# A helical minibinder against a Caryophanon macro domain protein

The target is a macro domain-containing protein from Caryophanon, possibly represented here by a single domain.

Target sequence: MPYEFVNTPIEQMSVEAIVNPTNMFMQFSEGLSARLSECAGPAMQQDCTKLAPLHADEILITQGYNLPAKWVLHVLVPQWIEQGEEAISLCYARILQDAVTQRIHSLAMPLLCCEQVGFPKERSRQLATEVMDVFLRKHPTLHIYITDEQTPSA

The site is mostly helical, and the binder, a 64-residue miniprotein, meets it with two helices of its own.

Starting binder: NPSDEGKTPEQIRIGRRIDALLDFRDAAMDANARQPLSASVKRLNTARVDAAILEALALYRRLQ

Here is the predicted structure of the unmutated complex.
């Protein structure tokens, strides 16, 4: 399987890249972003603050700092309330495309759901699976870990 | 296409359209990454890629 669901917290994943869904100003003050910032050390927040704002059509790549991952892909959380759930699917697709463009072979990303995005978890899982099924038709060497800390195992 | 075994002609056509849309996406995003395009041109390419992705997903759902 080119993708799998794991219970490992994303900040502990020893992969080439991890995904940080964040706000436009890249303020890592709550939730997953706060955990990443804490583990990465203060330089990640300091560098990202200089590069804000983060636009919907871009992904910012930084080094992993003190994280086990080599790279961090910072992405703006999807504006799905105004744009519909297609914004969730497009966000997943853009992440996978950027990983391919950057020649990343192992990627960990969270489900875009819950209070950070305000989107139902089970629907986000369905959309992520659908995007990966379509996308990986052309990119079989990219291995993806979906971190789902609320579910022990898929 | 070697993956066509057991598929109807419509399923083969849909799969080929999906592949064409993904090939278009790969080329457009590679151009955004490697060519000295203006921000507005990059946004236009991204919008075209987004449309291609959404069409590919809709077609994929028809194969389910």
């Amino acid at each position: 399987m080119p993708y799998e669901f794991v219970n490992t917290p994303i900040e502990q994943m020893s992969v080439e890249a991890i995904v940080n869904p964040t706000n436009m100003f890249m303020q890592f003050s709550e939730g997953l972003s706060a955990r990443l910032s804490e583990c990465a050390g203060p330089a990640m927040q300091q560098d990202c603050t200089k590069l804000a704002p983060l636009h919907a059509d871009e992904i910012l790549i930084t080094q992993g700092y003190n994280l086990p991952a080599k790279w961090v892909l910072h992405v703006l959380v999807p504006q799905w309330i105004e744009q519909g759930e297609e914004a969730i699917s497009l966000c997943y697709a853009r992440i996978l495309q950027d990983a391919v463009t950057q020649r990343i072979h192992s990627l960990a990303m969270p489900l875009l759901c819950c209070e950070q995005v305000g989107f139902p978890k089970e629907r986000s899982r369905q959309l992520a699976t659908e995007v990966m099924d379509v996308f990986l038709r052309k990119h079989p060497t990219l291995h993806i870990y979906i971190t789902d800390e609320q579910t022990p195992s898929a | 296409n070697p993956s066509d075994e057991g598929k109807t002609p419509e399923q083969i056509r849909i799969g080929r359209r999906i592949d064409a849309l993904l090939d278009f996406r790969d080329a457009a995003m590679d151009a955004n990454a490697r060519q000295p395009l203006s921000a507005s041109v990059k946004r236009l390419n991204t919008a075209r890629v987004d449309a291609a992705i959404l069409e590919a997903l809709a077609l994929y759902r028809r194969l389910q």

One side of the target's site presents Glu86, Leu90, Ala93, Arg94, Gln97 and Thr101. The other presents Glu130, Val131, Asp133, Val134, Phe135, Arg137 and Lys138, followed by His139 in a loop. Every structure and binding effect described here is a computational prediction, not a measurement.

Each design changes residues in the current lead, the best binder so far, beginning with the starting sequence.

Design 1. Asp26 to Ala, in the binder's first helix, accompanies Leu54 to Glu, in its second. Asp26 hydrogen-bonds to target His139, and Leu54 rests against target Glu86 and Leu90. The pair greatly weakens predicted binding and is dropped. Ala26 and Glu54 only graze target Gln97 and Leu90, respectively, and the binder shifts position. Both the lost hydrogen bond and the new acid near Glu86 may contribute.

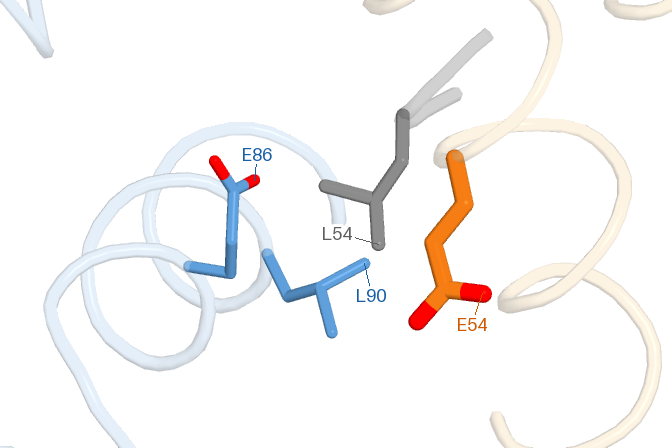
Leu54 to Glu beside target Glu86 and Leu90, with the old side chain gray, the new one orange and target residues blue. Each close-up shows one of several predicted models, with close polar atoms joined by dashes; a bond that most other predictions lack is treated as absent in the text.

Design 2. Gly15 to Asn, in the first helix, comes with Ile53 to Val, in the second. Gly15 scarcely reaches target Arg137, while Ile53 lies against target Leu90 and Ala93. For predicted binding, the combination is beneficial, and it becomes the current lead. Asn15 hydrogen-bonds to Arg137, and the smaller Val53 keeps both nonpolar partners. The added bond is a plausible cause, though neither change is tested alone.

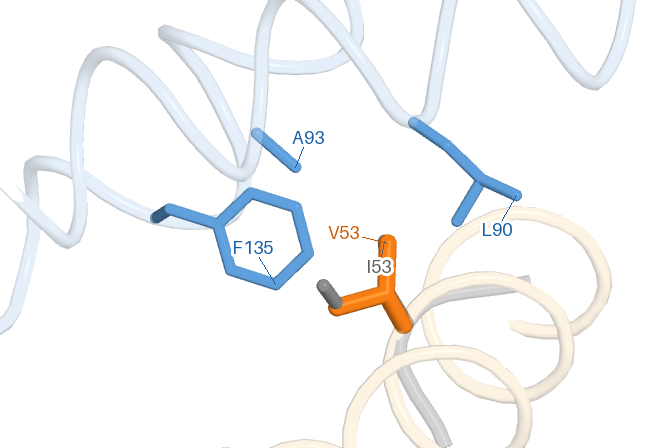
Ile53 to Val, with target Leu90, Ala93 and Phe135.

Design 3. Consider Asn15 to Tyr with Leu54 to Phe, replacing the amide bonded to target Arg137 and the leucine against target Glu86 and Leu90. They hurt predicted binding and are not kept. Tyr15 leans on Arg137 without a hydrogen bond, and Phe54 retains only Glu86. The larger rings apparently fail to repay the interactions they displace.

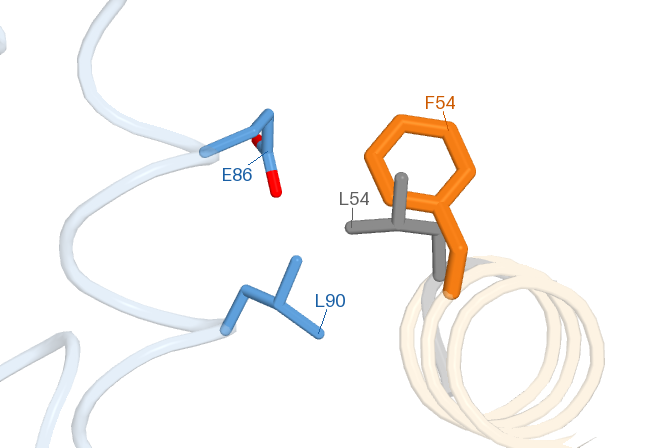
Leu54 to Phe, with target Glu86 and Leu90.

Design 4. Asn15 to Ser is paired with Arg25 to His, also in the first helix. Asn15 bonds to target Arg137; Arg25 hydrogen-bonds to target Gln97 and the Ala93 backbone, and contacts Phe135. The substitutions reduce predicted affinity, so the lead stands. Ser15 still bonds to Arg137, and His25 keeps Gln97 and Phe135 but loses Ala93. Binder Asp26 and Arg34 also lose their bonds to target His139 and the Thr101 backbone, suggesting that the helix sits less well.

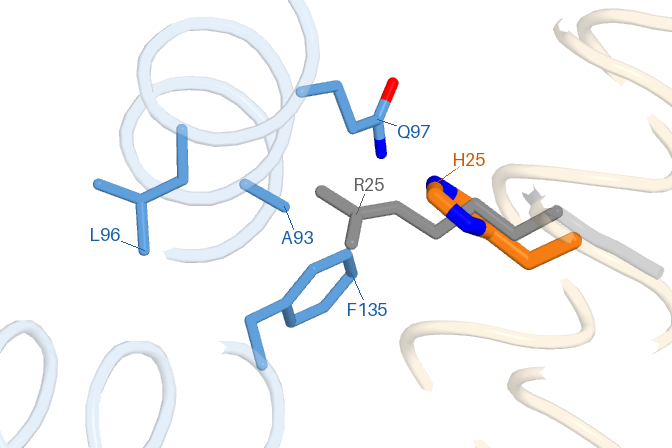
Arg25 to His among target Ala93, Leu96, Gln97 and Phe135.

Design 5. Asp26 to Glu lengthens the acid bonded to target His139, and Ala33 to Tyr enlarges a first-helix residue that brushes target Thr101. Together they leave predicted binding essentially unchanged and are not adopted. Tyr33 settles against Thr101, but Glu26 loses the His139 bond and binder Arg34 loses its bond to Thr101. New packing may offset the lost polar contacts.

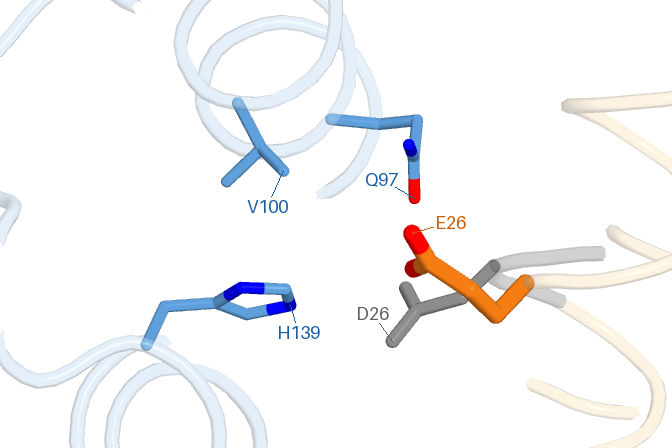
Asp26 to Glu, with target Gln97, Val100 and His139.

Design 6. Leu22 to Tyr and Arg34 to Gln both alter the first helix. Leu22 nestles against target Val134 and Lys138; Arg34 bonds to the target's Thr101 backbone, near the like-charged Arg103. In terms of modelled binding, the pair is strongly detrimental and is discarded. Tyr22 exchanges Val134 for target Phe135, Gln34 has no lasting contact, and binder Asp26 releases target His139. A bulky polar ring may fit poorly here, although its effect cannot be separated from that of Gln34.

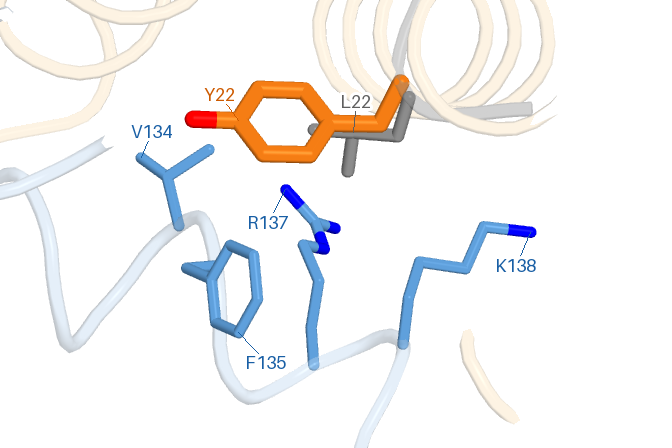
Leu22 to Tyr among target Val134, Phe135, Arg137 and Lys138.

Design 7. Take Arg25 to Met with Ser40 to Gly. Arg25 engages target Ala93, Gln97 and Phe135, whereas Ser40, in the second helix, has no regular partner. The changes help predicted binding, and both enter the current lead. Met25 lies against Phe135, binder Asp26 gains a hydrogen bond to Gln97, and Gly40 stays out of contact. Flexible, nonpolar methionine plausibly suits the aromatic ring while freeing Gln97 for Asp26, though glycine may also contribute.

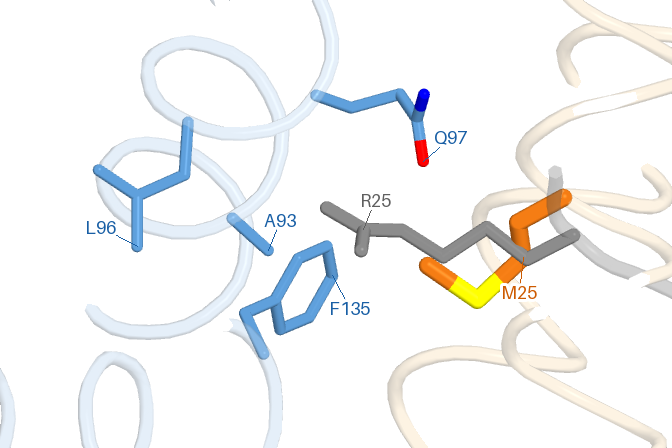
Arg25 to Met among target Ala93, Leu96, Gln97 and Phe135.

Design 8. Asp26 to Asn joins Val53 to Trp. Asp26 now bonds to target Gln97 and His139, and Val53 touches target Leu90, Ala93 and Phe135. The substitutions are about neutral for predicted affinity and are not retained. Asn26 keeps only His139, while Trp53 additionally reaches target Val131 and Val134 and bonds to Gln97. Binder Leu22 and Met25 lose Phe135, and binder Met29 loses Gln97, so the indole seems to gain contacts at its neighbors' expense.

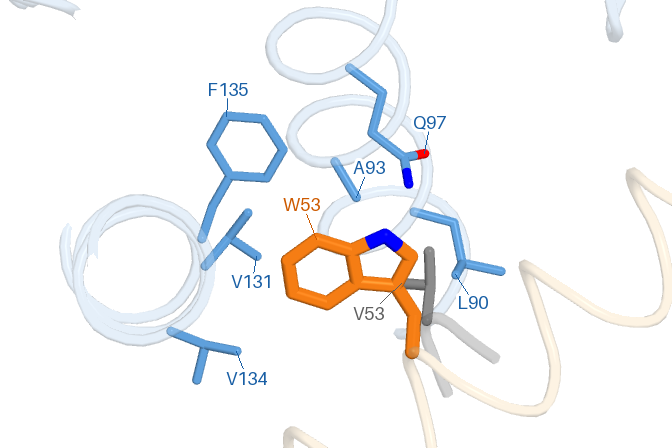
Val53 to Trp among target Leu90, Ala93, Gln97, Val131, Val134 and Phe135.

Design 9. Leu54 to Arg replaces the side chain against target Glu86 and Leu90, and nearby Ala56 to Ile enlarges one that skims target Val134. They leave computed binding much as it was, and the lead stays. Arg54 preserves the packing and forms a salt bridge with Glu86, while Ile56 meets Val134 more fully. Binder Tyr60 loses its hydrogen bond to target Asp133, perhaps cancelling these gains.

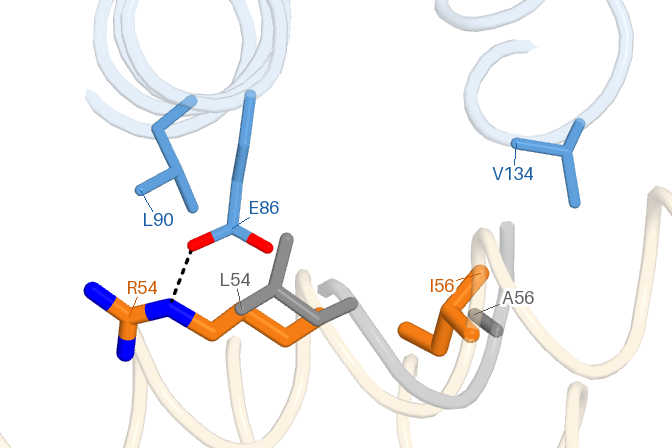
Leu54 to Arg and Ala56 to Ile, with target Glu86, Leu90 and Val134.

Design 10. Leu22 to Ile accompanies Asp26 to Glu. In the current lead, Leu22 spans target Val134, Phe135, Arg137 and Lys138, and Asp26 links target Gln97 and His139. As far as predicted binding goes, the pair is detrimental and is set aside. Ile22 keeps only Val134 and Arg137, and Glu26 only His139. Branching nearer the backbone and a longer acid probably each disturb the fit.

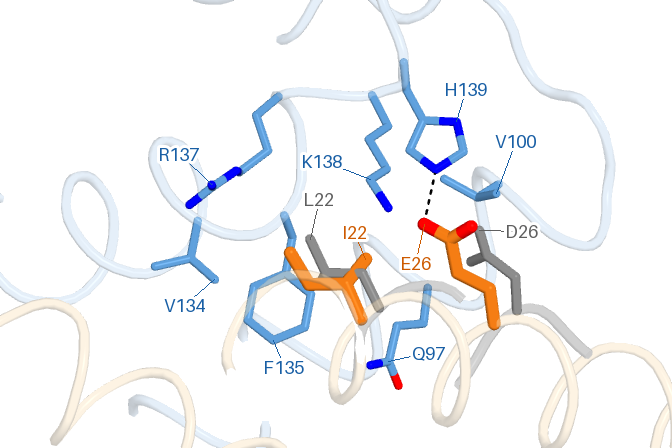
Leu22 to Ile and Asp26 to Glu, with target Gln97, Val100, Val134, Phe135, Arg137, Lys138 and His139.

Design 11. Consider Asp50 to Asn with Val53 to Leu, both in the second helix. Asp50 touches target Leu90 and forms a salt bridge with Arg94; Val53 meets target Leu90, Ala93 and Phe135. The changes hurt modelled binding and are dropped. Asn50 holds Arg94 by a hydrogen bond instead. Binder residues 22, 25 and 53 all lose Phe135, and binder Asp26 loses target Gln97, suggesting a disturbance across the middle of the interface.

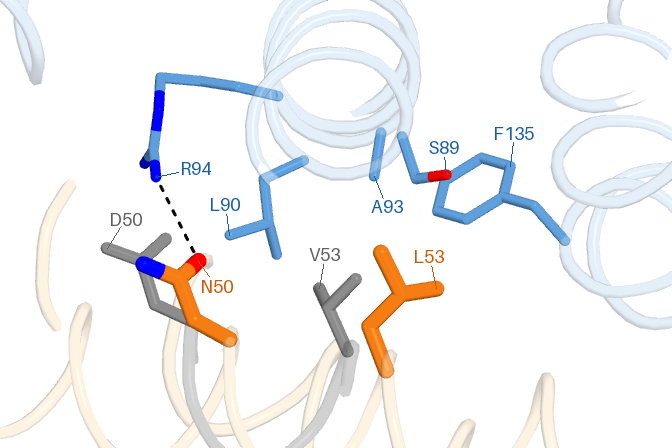
Val53 to Leu and Asp50 to Asn, with target Ser89, Leu90, Ala93, Arg94 and Phe135.

Design 12. Asp26 to Asn and Arg34 to Asn replace the acid bonded to target Gln97 and His139 and the base bonded to the target's Thr101 backbone. The substitutions reduce expected affinity, and the lead holds. Asn26 hardly reaches His139, and Asn34 has no stable partner. The missing hydrogen bonds probably outweigh any relief of repulsion from target Arg103.

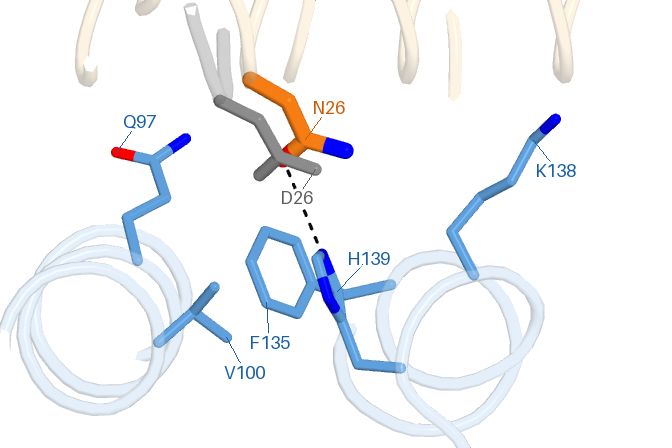
Asp26 to Asn among target Gln97, Val100, Phe135, Lys138 and His139.

Design 13. Asp19 to Glu, in the first helix, comes with Tyr60 to Asp, in the second. Asp19 pairs with target Arg137; Tyr60 covers target Glu130, Asp133 and Val134 and bonds to Asp133. The changes leave predicted binding about level and are not kept. Glu19 merely brushes target Lys138, but Asp60 retains Val134 and takes over the salt bridge to Arg137, which may compensate.

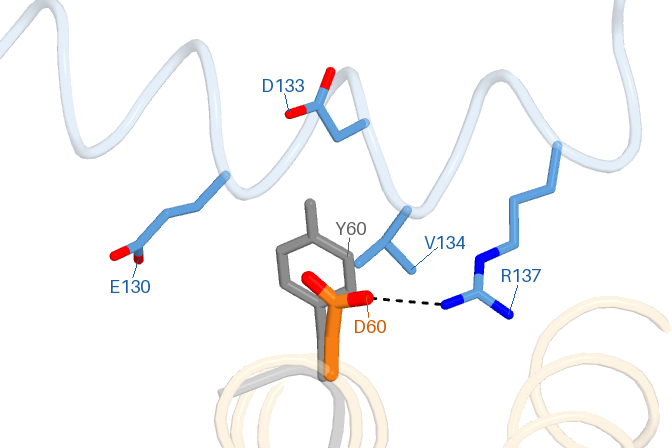
Tyr60 to Asp among target Glu130, Asp133, Val134 and Arg137.

Design 14. Asn1 to Asp alters a terminal loop residue with no settled contact, and Asp23 to Ser alters a first-helix acid paired with target Lys138. For computed binding, the combination is roughly neutral, and the lead remains. Asp1 stays free, and Ser23 only grazes Lys138. That salt bridge appears to contribute little, as is common for ion pairs exposed to water.

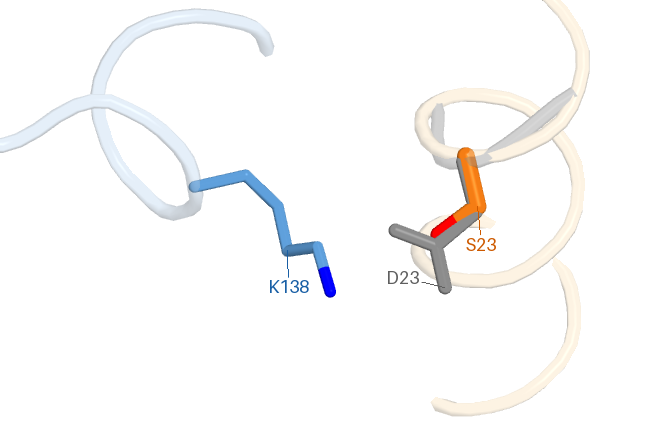
Asp23 to Ser beside target Lys138.

Design 15. Take Asn15 to Ser with Asp50 to Asn, at the hydrogen bond to target Arg137 and the salt bridge to target Arg94. They make little difference to predicted binding and are not adopted. Ser15 bonds to Arg137, also through a backbone interaction, and Asn50 bonds to target Asp57 and Arg94, although binder Asp26 loses target Gln97. Their tolerance here points tentatively to His25 and Leu53 as the liabilities in designs 4 and 11.

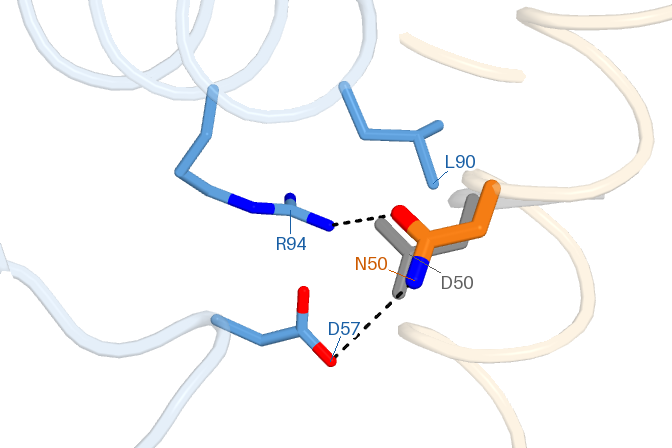
Asp50 to Asn, with target Asp57, Leu90 and Arg94.

Design 16. Thr46 to Val and Val53 to Ala both lie in the second helix. Thr46 skims target Asp57, and Val53 contacts target Leu90, Ala93 and Phe135. The substitutions are about neutral with respect to predicted affinity, so the lead stands. Val46 remains marginal, and Ala53 keeps only Phe135. New packing of binder Leu57 on Phe135 and binder Met29 on target Thr101 may balance the losses.

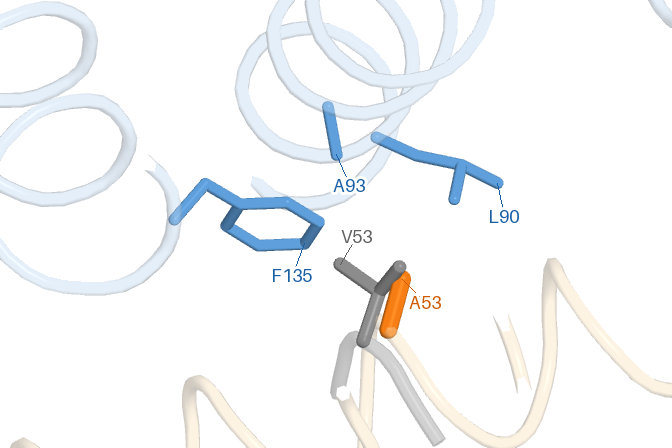
Val53 to Ala, with target Leu90, Ala93 and Phe135.

Design 17. Leu22 to Ala shortens the side chain spanning target Val134, Phe135, Arg137 and Lys138, while Met29 to Glu adds charge where the first helix meets target Gln97. The pair weakens predicted binding and is discarded. Glu29 still touches Gln97, but Ala22 reaches only Lys138. Binder Met25 loses Phe135 and binder Asp26 loses Gln97, suggesting that leucine also supports neighboring contacts.

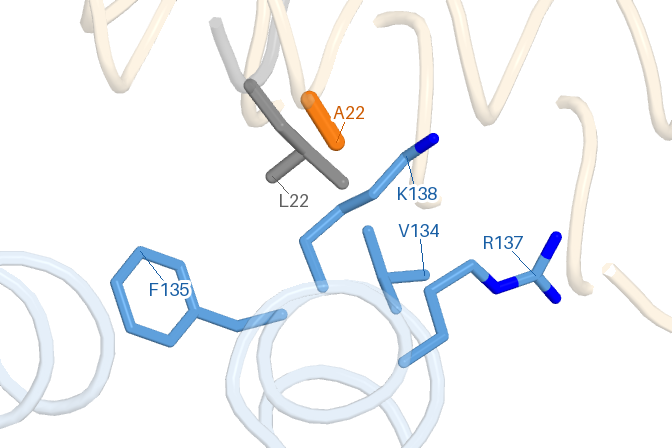
Leu22 to Ala among target Val134, Phe135, Arg137 and Lys138.

Design 18. Glu5 to Ile changes a loop residue without a persistent partner, and Val53 to Ala trims the side chain against target Leu90, Ala93 and Phe135. As far as modelled binding goes, the pair is essentially neutral and is not retained. Ile5 stays out of contact, Ala53 again keeps only Phe135, and binder Tyr60 loses its bond to target Asp133. Valine's extra packing seems dispensable.

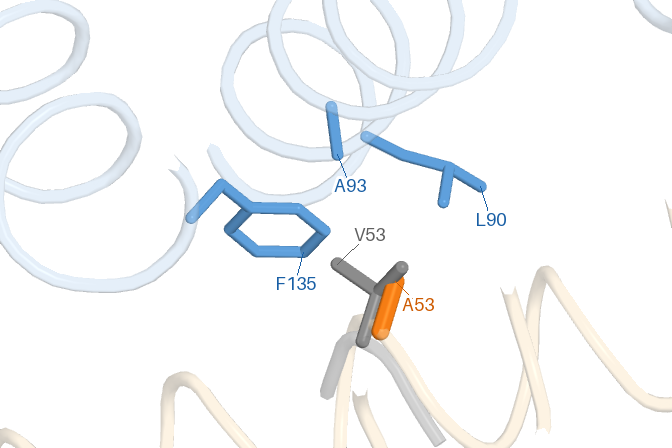
Val53 to Ala beside target Leu90, Ala93 and Phe135.

The best binder overall is design 7, which carries Gly15 to Asn, Arg25 to Met, Ser40 to Gly and Ile53 to Val. It is predicted to bind far better than the start, and its interface is modelled with confidence.

Final binder: NPSDEGKTPEQIRINRRIDALLDFMDAAMDANARQPLSAGVKRLNTARVDAAVLEALALYRRLQ

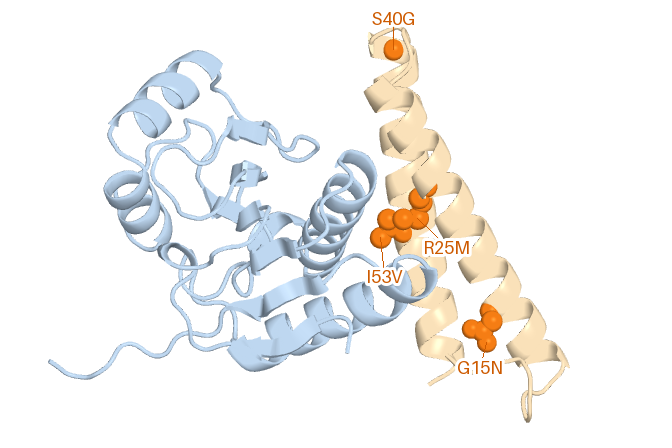
The whole final complex, with the target pale blue, the binder pale orange and side chains that differ from the start as orange spheres.

Against this target, the predictions favor a nonpolar center with polar partners around it, although paired changes make each preference an inference. Binder Leu22, Met25 and Val53 gather on target Phe135, while binder Leu57 covers target Val131 and Val134. Leucine is favored at 22, where designs with Tyr, Ile or Ala all fare worse. Methionine is favored at 25 over Arg or His. Position 53 accepts Val, Ala or Trp, all of which reach Phe135, whereas the Leu design loses that contact. Position 54 accepts Leu or Arg, which stay against target Leu90; Glu and Phe do not and are best avoided.

Around this center, the predictions favor a small hydrogen-bonding residue, Asn or Ser, at binder position 15 for target Arg137, and Asp at 26 to link target Gln97 and His139. Binder position 50 can meet target Arg94 with Asp or Asn. Binder Arg34 is prudent to keep, since both designs replacing it fare worse. The salt bridge from binder Asp23 and the hydrogen bond from binder Tyr60 appear more expendable. Added bulk brings no predicted gain when its new contacts come at the cost of existing ones.